A minibinder against a DUF3617 domain-containing protein

The starting design is a 66-residue minibinder with two helices joined by a short loop. It sits against a methionine-rich surface of a DUF3617 domain-containing protein from Betaproteobacteria, touching both its helices and its strands.

Target sequence: MRALVWAALATTCLAVAPAQAQMKAGLWETRVIKQTLNGEDMGAKMQDAQKRMQEAMAKMSPEQRKQMEQMMAKQGVQMTGPAAVRMCVSAAMAARQEPLPDPDNHCKNEKFVRSGNTIDFEFVCTRPDSTLRGKGRSTFSGDSSRTEMNMNGQRAGKPVNMVMESESRYLGADCKGLKPIDETLRK

Starting design: MKELSKESLELLFELMKNQTKARAPLSAAMLEAPGNPPFIELFFENYEKFEDSYEEFLEYMKKEEK

This is the structural model for those sequences.
Amino acid sequence: MRALVWAALATTCLAVAPAQAQMKAGLWETRVIKQTLNGEDMGAKMQDAQKRMQEAMAKMSPEQRKQMEQMMAKQGVQMTGPAAVRMCVSAAMAARQEPLPDPDNHCKNEKFVRSGNTIDFEFVCTRPDSTLRGKGRSTFSGDSSRTEMNMNGQRAGKPVNMVMESESRYLGADCKGLKPIDETLRK
Amino acid sequence: MKELSKESLELLFELMKNQTKARAPLSAAMLEAPGNPPFIELFFENYEKFEDSYEEFLEYMKKEEK
């Protein structure tokens, strides 16, 4: 009698896909590595501005400092260094496989290609007085990513050529009071 | 006791606000997903304000230090 071959194959071996190009919900810090506008280093000007702001802040009274801190808290972001900003990524954003849509329909993605740990992208933004076209690549590695972008066009009749490189790293699930960045789309 | 003039405090706030807003939208676009267009447009609007604030702040502080 044939009753010897009974094999229960558990097909529960498929866990999670390998690490991929997807952001985790929580607190991220992005640092600008390179930023030029029309051939000029924008980082140098912003760093000089920060130095001068720090010098002026040293002259504030305790009451003025408290007032300034309250007004700045309403900005919804936190600067943590000369070229670094921390931001909160919501669970909804982290779950997306595509960029956030432009609610005003001024910009659209023309290319968004995910290949392994990279994303190649192109977009165009059109407004009555501006046309900007950008392209670049993001590369993801564990809890970090690096993005390069080139953007060209014009705004209000002035030429725009921007080159930017940045690096982002995950700091943890607790956003420490920062609101998710998708709230900036409602303002 | 040190204290900034009212005008210096207002110019300082505008500069800090505009710099922060210029950095944040571009950083958000680079972080969230490549080429998140709404943050790119916000960057340019706020960067132009940053440049204006920065120039105005520098000129005022130069005058105040004389």
């Amino acid at each position: 009698m044939r009753a010897l071959v009974w094999a229960a194959l558990a097909t529960t071996c498929l866990a999670v896909a390998p690490a991929q190009a997807q952001m985790k919900a929580g607190l991220w810090e992005t640092r600008v590595i390179k930023q030029t506008l029309n051939g000029e280093d924008m980082g140098a000007k912003m760093q000089d501005a920060q130095k001068r702001m720090q010098e002026a802040m040293a002259k504030m009274s305790p009451e003025q400092r408290k007032q300034m801190e309250q007004m700045m808290a309403k900005q919804g972001v936190q600067m943590t260094g000369p070229a670094a900003v921390r931001m909160c990524v919501s669970a909804a954003m982290a779950a997306r496989q595509e960029p956030l849509p432009d609610p005003d329909n001024h910009c659209k993605n023309e290319k968004f290609v995910r290949s392994g740990n990279t994303i190649d992208f192109e977009f165009v933004c059109t407004r009555p007085d501006s046309t900007l076209r950008g392209k670049g690549r993001s590369t993801f590695s564990g809890d970090s990513s690096r993005t390069e972008m080139n953007m060209n066009g014009q705004r209000a009749g002035k030429p725009v050529n921007m080159v930017m490189e940045s690096e982002s790293r995950y700091l943890g699930a607790d956003c420490k009071g920062l609101k998710p960045i998708d709230e900036t789309l409602r303002k | 006791m040190k204290e900034l003039s009212k005008e210096s405090l207002e110019l300082l706030f505008e500069l800090m606000k505009n710099q922060t807003k210029a950095r944040a939208p571009l950083s958000a676009a680079m972080l969230e997903a490549p080429g998140n267009p709404p943050f790119i447009e916000l960057f340019f609007e706020n960067y132009e304000k940053f440049e204006d604030s920065y120039e105005e702040f520098l000129e005022y502080m130069k005058k105040e230090e004389k």

The binder's first helix runs from the target's helical M53 and M68 to its strand residues T30 and M87. The loop lies near target L100 and F121, and the second helix returns past target R155 to K45 and R52. Nothing here has been tested at the bench: the structures and all changes in binding are computed. Mutations always refer to the binder.

The first candidate carries L4F, L9Q, F50L and E51D. L4 and L9 both touch target M60 and Q64, F50 covers target K45, M46 and A49, and E51 pairs with that K45. The set is worth a look, because it greatly impairs predicted binding. D51 keeps the salt bridge, but F4 loses the backbone hydrogen bond to target Q64, Q9 gives up its methionine contacts, and L50 reaches only target M46. Thinner hydrophobic cover is a likely cause.

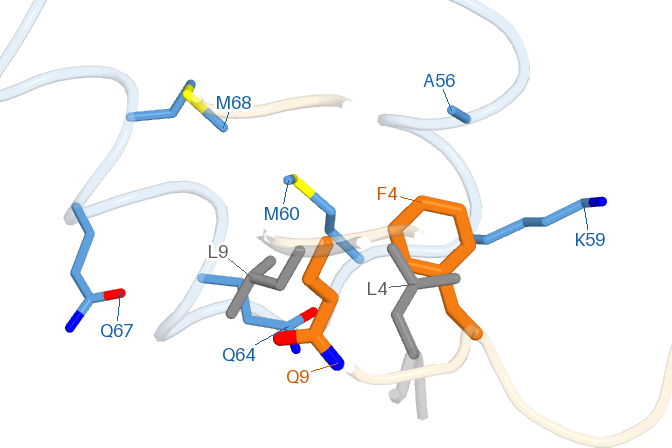
L4F and L9Q near target M60, Q64 and M68, with old side chains gray, new ones orange and target residues blue. Here and below, any dashes link polar atoms that lie close in one sampled model; the text goes by what most predictions agree on, which may be fewer bonds.

Next come S27A, in the first helix against target T30 and M87, and P34G, in the loop against target F112, I119 and F121. They leave the binder's predicted hold tighter than the starting design's, and both are carried forward. A27 adds target V85, while G34 only grazes the surface. Alanine probably suits the helix and its largely nonpolar neighbours, and glycine may relax the turn, though the two effects cannot be separated.

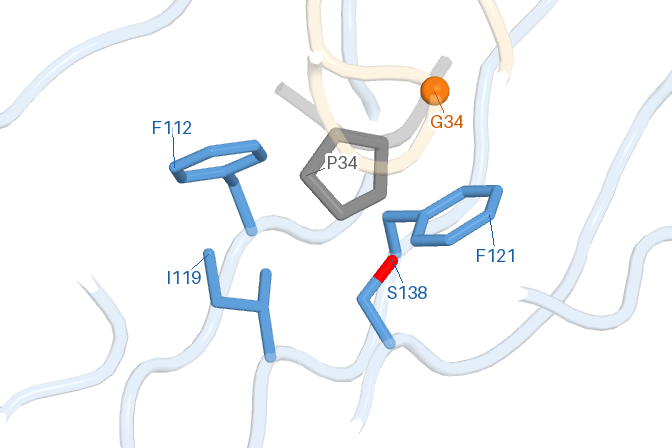
P34G beside target F112, I119 and F121.

E3D, F13V, L31F and L58F follow. On the target, E3 bonds to the K59 backbone, F13 spans M68, M71, M72 and Q75, L31 meets M23, W28 and M87, and L58 touches R52. Owing to these mutations, the modelled complex weakens. D3 bonds to target S61 instead, V13 retains only target M71 and M72, and F31 trades target M87 for V89. F58 keeps its partner. Valine's short reach and modest helix preference may contribute.

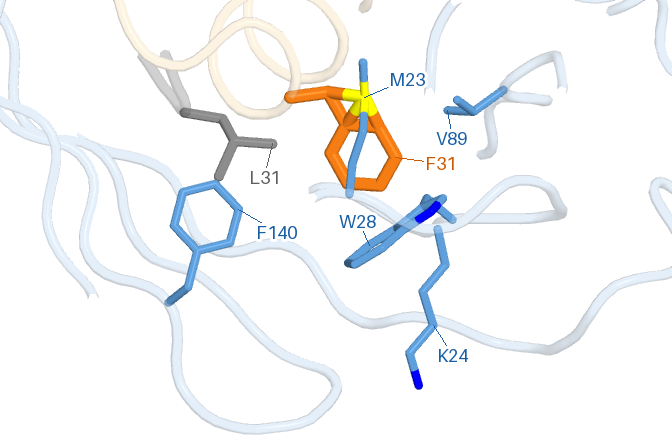
L31F near target M23, W28 and V89, with the old binder laid onto the new pose.

Another candidate pairs G34N and G35L in the loop with F50P and Y54Q in the second helix. G34 has little contact, G35 bonds to the backbone of target L100, and both aromatics rest on target K45 and A49. Against the best design so far, this variant loses heavily on predicted affinity. No reliable pose emerges, so there are no new contacts to read. Proline probably disrupts the helix, and losing both glycines could strain the turn.

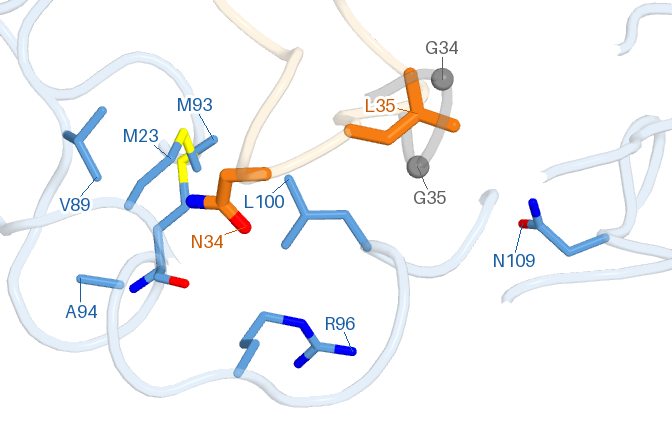
G34N and G35L near target M93, L100 and N109, with the variant laid onto the earlier design's pose.

M30K and F44E change residues that face the target's strands, M30 at T147, M149 and M164, and F44 at L132, M151, R155, V160 and M162. Relative to the best design so far, they make a poorer predicted binder. The pose shifts, K30 ends up at target M93, and E44 touches target L37 and pairs with R155. These largely nonpolar patches probably accommodate charge badly.

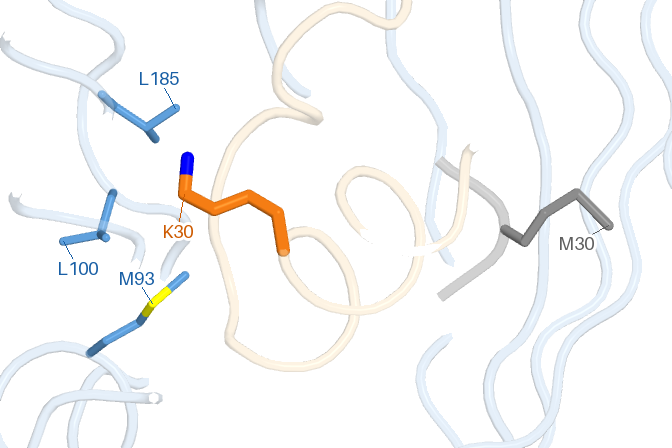
M30K near target M93, L100 and L185, with the old binder laid onto the new pose.

The next set is F13W, R23K, A24F and F44Y. F13 and F44 occupy the patches just described, R23 touches target M46 and bonds to the P82 backbone, and A24 skims target V85 and M87. With these changes, the complex is predicted to be about as tightly bound, and they are not kept. W13 adds target V77, F24 settles against target V85, M87 and I181, K23 bonds to the target G81 backbone, and Y44 loses target M151. Gains and losses may simply cancel.

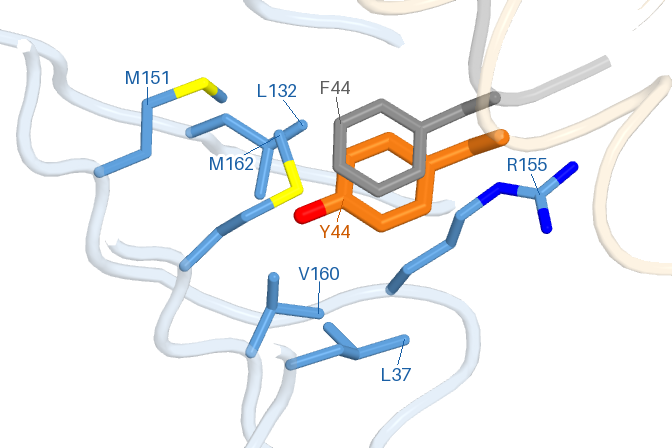
F44Y among target L132, M151, R155, V160 and M162.

Then come E3R, K21T, A27W and F57H. On the target, E3 meets K59 and Q64, K21 brushes Q75, A27 sits against T30, V85 and M87, and F57 covers R52 and A56. The combination deserves attention because it sharply impairs computed binding. The binder shifts, W27 loses target T30, and H57 finds no lasting partner. R3 bonds to target Q64, and T21 meets target M42. Tryptophan may be too bulky where the helix approaches the strands so closely.

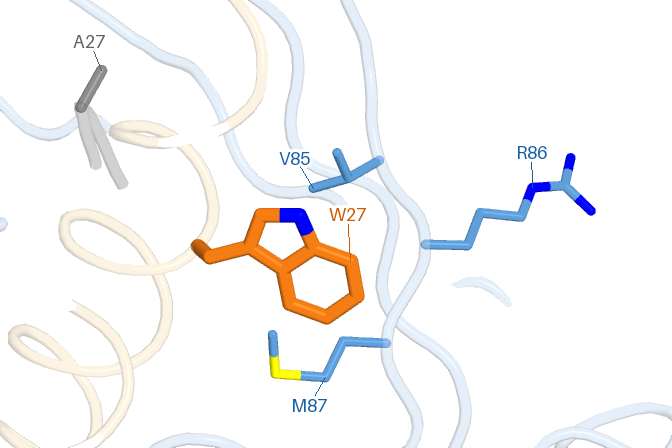
A27W beside target V85, R86 and M87, with the old binder laid onto the new pose.

Q19V alters a first-helix residue that hydrogen-bonds to the backbone of target M46, and F39I a second-helix residue touching target I181 and L185. Together they leave the predicted hold looser than in the best design so far. V19 touches target M53 and M79 but cannot make the side-chain hydrogen bond, and I39 keeps only target L185. The added nonpolar contact apparently does not repay those losses.

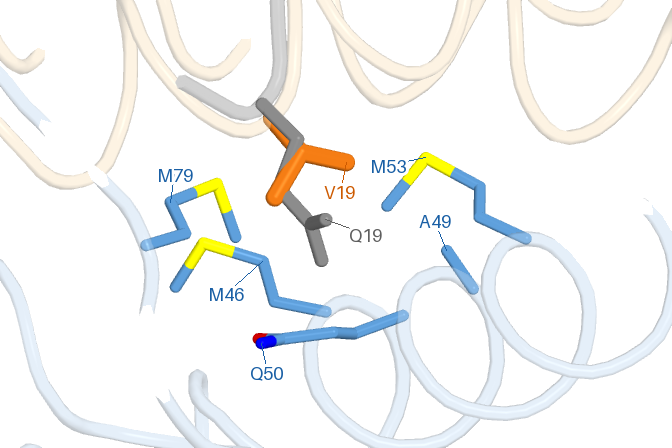
Q19V near target M46, M53 and M79.

K2R, L12Y, P38L and F50I are tried together. On the target, K2 touches K59, L12 nestles among M53, A56, M57 and M68, P38 meets D102 and L185, and F50 covers K45, M46 and A49. Owing to this set, the modelled complex weakens greatly. Y12 swaps target M57 for M60, L38 loses target L185, and R2 and I50 make only glancing contact. As with leucine earlier, an aliphatic residue at binder position 50 covers less than the ring, which may explain part of the drop.

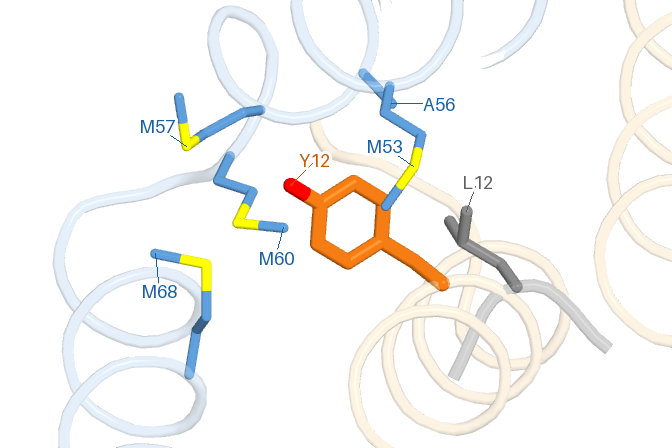
L12Y among target M53, A56, M57, M60 and M68.

The following candidate has F13L, E32R, A33S and I40F. F13 lies along the target helix bearing M68, E32 touches target M23 and M93, A33 meets target I119 and F121, and I40 meets target F123 and M151. Against the best design so far, it loses on predicted affinity. L13 keeps the same partners, S33 bonds to target S138, and F40 adds target M149 and M164. R32, however, comes close to target R96, so charge repulsion is a plausible culprit.

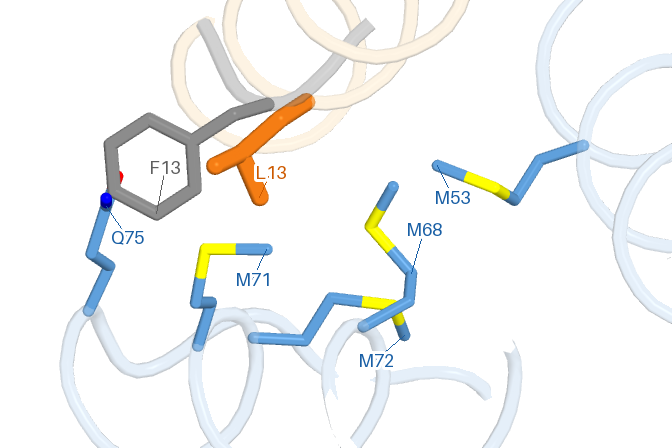
F13L beside target M68, M71, M72 and Q75.

L4T is combined with F44E. L4 touches target K59 and M60 and bonds through its backbone to Q64, while F44 fills the patch around target M151. Relative to the best design so far, the pair gives a poorer binder in the prediction. T4 hardly reaches target K59. E44 pairs with target R155 and touches M162 but leaves L132, M151 and V160, again suggesting that a salt bridge cannot replace nonpolar contact here.

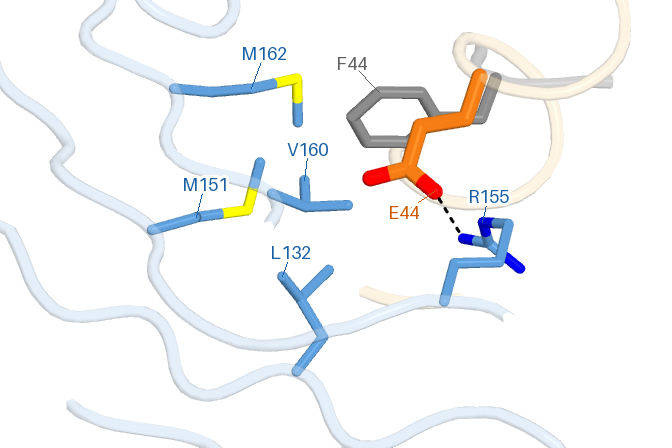
F44E near target M151, R155 and M162.

L12M and E48A change the leucine among the target's helical methionines and a glutamate paired with target R155. With them, the modelled complex seems more loosely bound. M12 gains target R52 but loses M57 and M68, and A48 has no persistent contact. Either the altered packing or the missing salt bridge could be responsible.

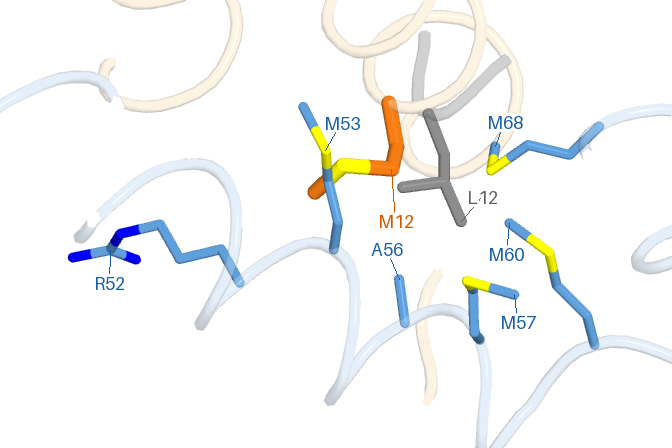
L12M near target R52, M53, M57 and M68.

L4F returns, now with I40Q. L4 sits by target K59, M60 and Q64, and I40 against target F123 and M151. This pair is instructive because it impairs predicted binding. F4 meets target A56 and K59 but again lacks the bond to Q64, and Q40 loses target F123. A polar amide is probably a poor match for that greasy strand surface.

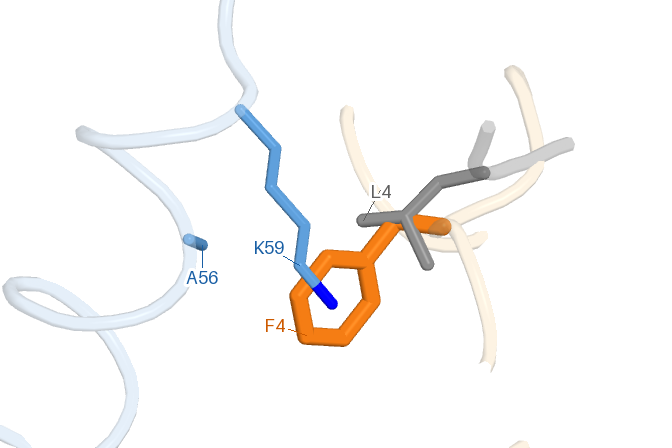
L4F beside target A56 and K59, with the old binder laid onto the new pose.

Next are K17I, R23M, G34V and N36L. On the target, K17 touches Q75, R23 bonds to the P82 backbone, G34 grazes N109, F121 and F123, and N36 touches L100. The mutations leave the computed hold looser than in the best design so far. All find nonpolar target partners: I17 at M71, M23 at M46, M79, A83 and V85, V34 at M93, and L36 at F121 and F123. But methionine cannot replace arginine's hydrogen bond, and valine may fit the turn poorly.

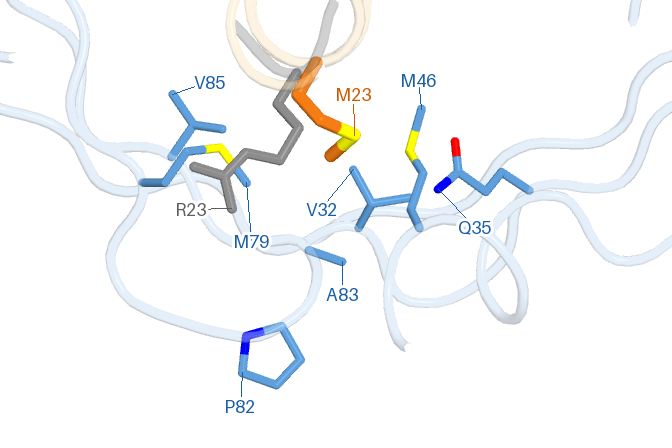
R23M near target M46, M79, P82 and V85.

Another set is E3L, F13M, G35K and F44L. E3 meets target K59 and Q64, F13 lies along target M68 to Q75, G35 bonds to target L100, and F44 covers the patch around target M151. Owing to these mutations, the modelled complex strengthens, and this becomes the best design so far. K35 keeps the backbone bond, adds one to the target R96 backbone, and lies against target E98, P99 and F112, despite the like charge of target R114 nearby. M13 touches target Q67, M68 and M71, L44 retains only target R155 and M162, and L3 makes little contact. The lysine is an attractive explanation, but no variant isolates it.

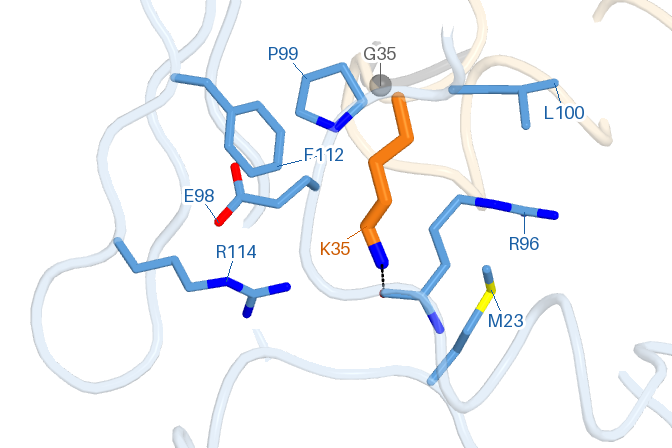
G35K among target R96, E98, P99, L100, F112 and R114.

On that background come L9F and L26I, both in the first helix, where L9 touches target Q64 and L26 touches target V32. Against the best design so far, the variant roughly ties on predicted affinity and is not kept. F9 adds target M60 and Q67, and I26 moves to target M164. Both sites seem to tolerate another hydrophobic residue, though the extra contacts bring no evident gain.

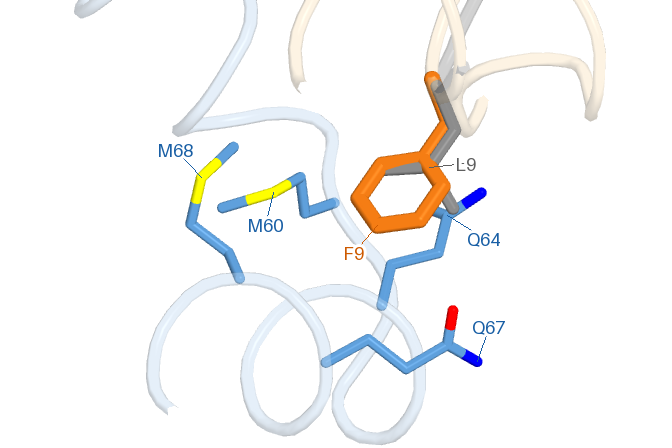
L9F near target M60, Q64, Q67 and M68.

The best design overall carries E3L, F13M, S27A, P34G, G35K and F44L. It has a confidently modelled interface and is predicted to bind far better than the starting design.

Final design: MKLLSKESLELLMELMKNQTKARAPLAAAMLEAGKNPPFIELFLENYEKFEDSYEEFLEYMKKEEK

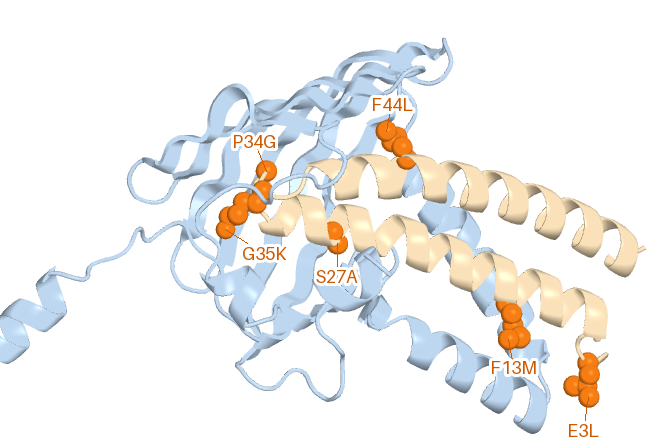
The whole final complex, target pale blue and binder pale orange, with side chains that differ from the start as orange spheres.

Because the mutations came in groups, preferences at single positions remain inferences. The predictions favor nonpolar binder side chains against the target's methionines and their neighbours: L4, L12, M13 and M16 on its helices, and M30, L31, I40 and L44 on its strands. They favor a small residue at binder position 27, glycine at 34 with lysine at 35, and aromatics at 50, 54 and 57 along the target helix from K45 to A56. Binder Q19 and R23 supply hydrogen bonds to the target backbone, while binder E32, E41, E48 and E51 pair with target R96, R127, R155 and K45, respectively. In the binder, the predictions argue against charge at 30 or 44, a polar residue at 40, arginine at 32, great bulk at 27, replacing the ring at 50, and trading the hydrogen bonds at 19 and 23 for more hydrophobic contact.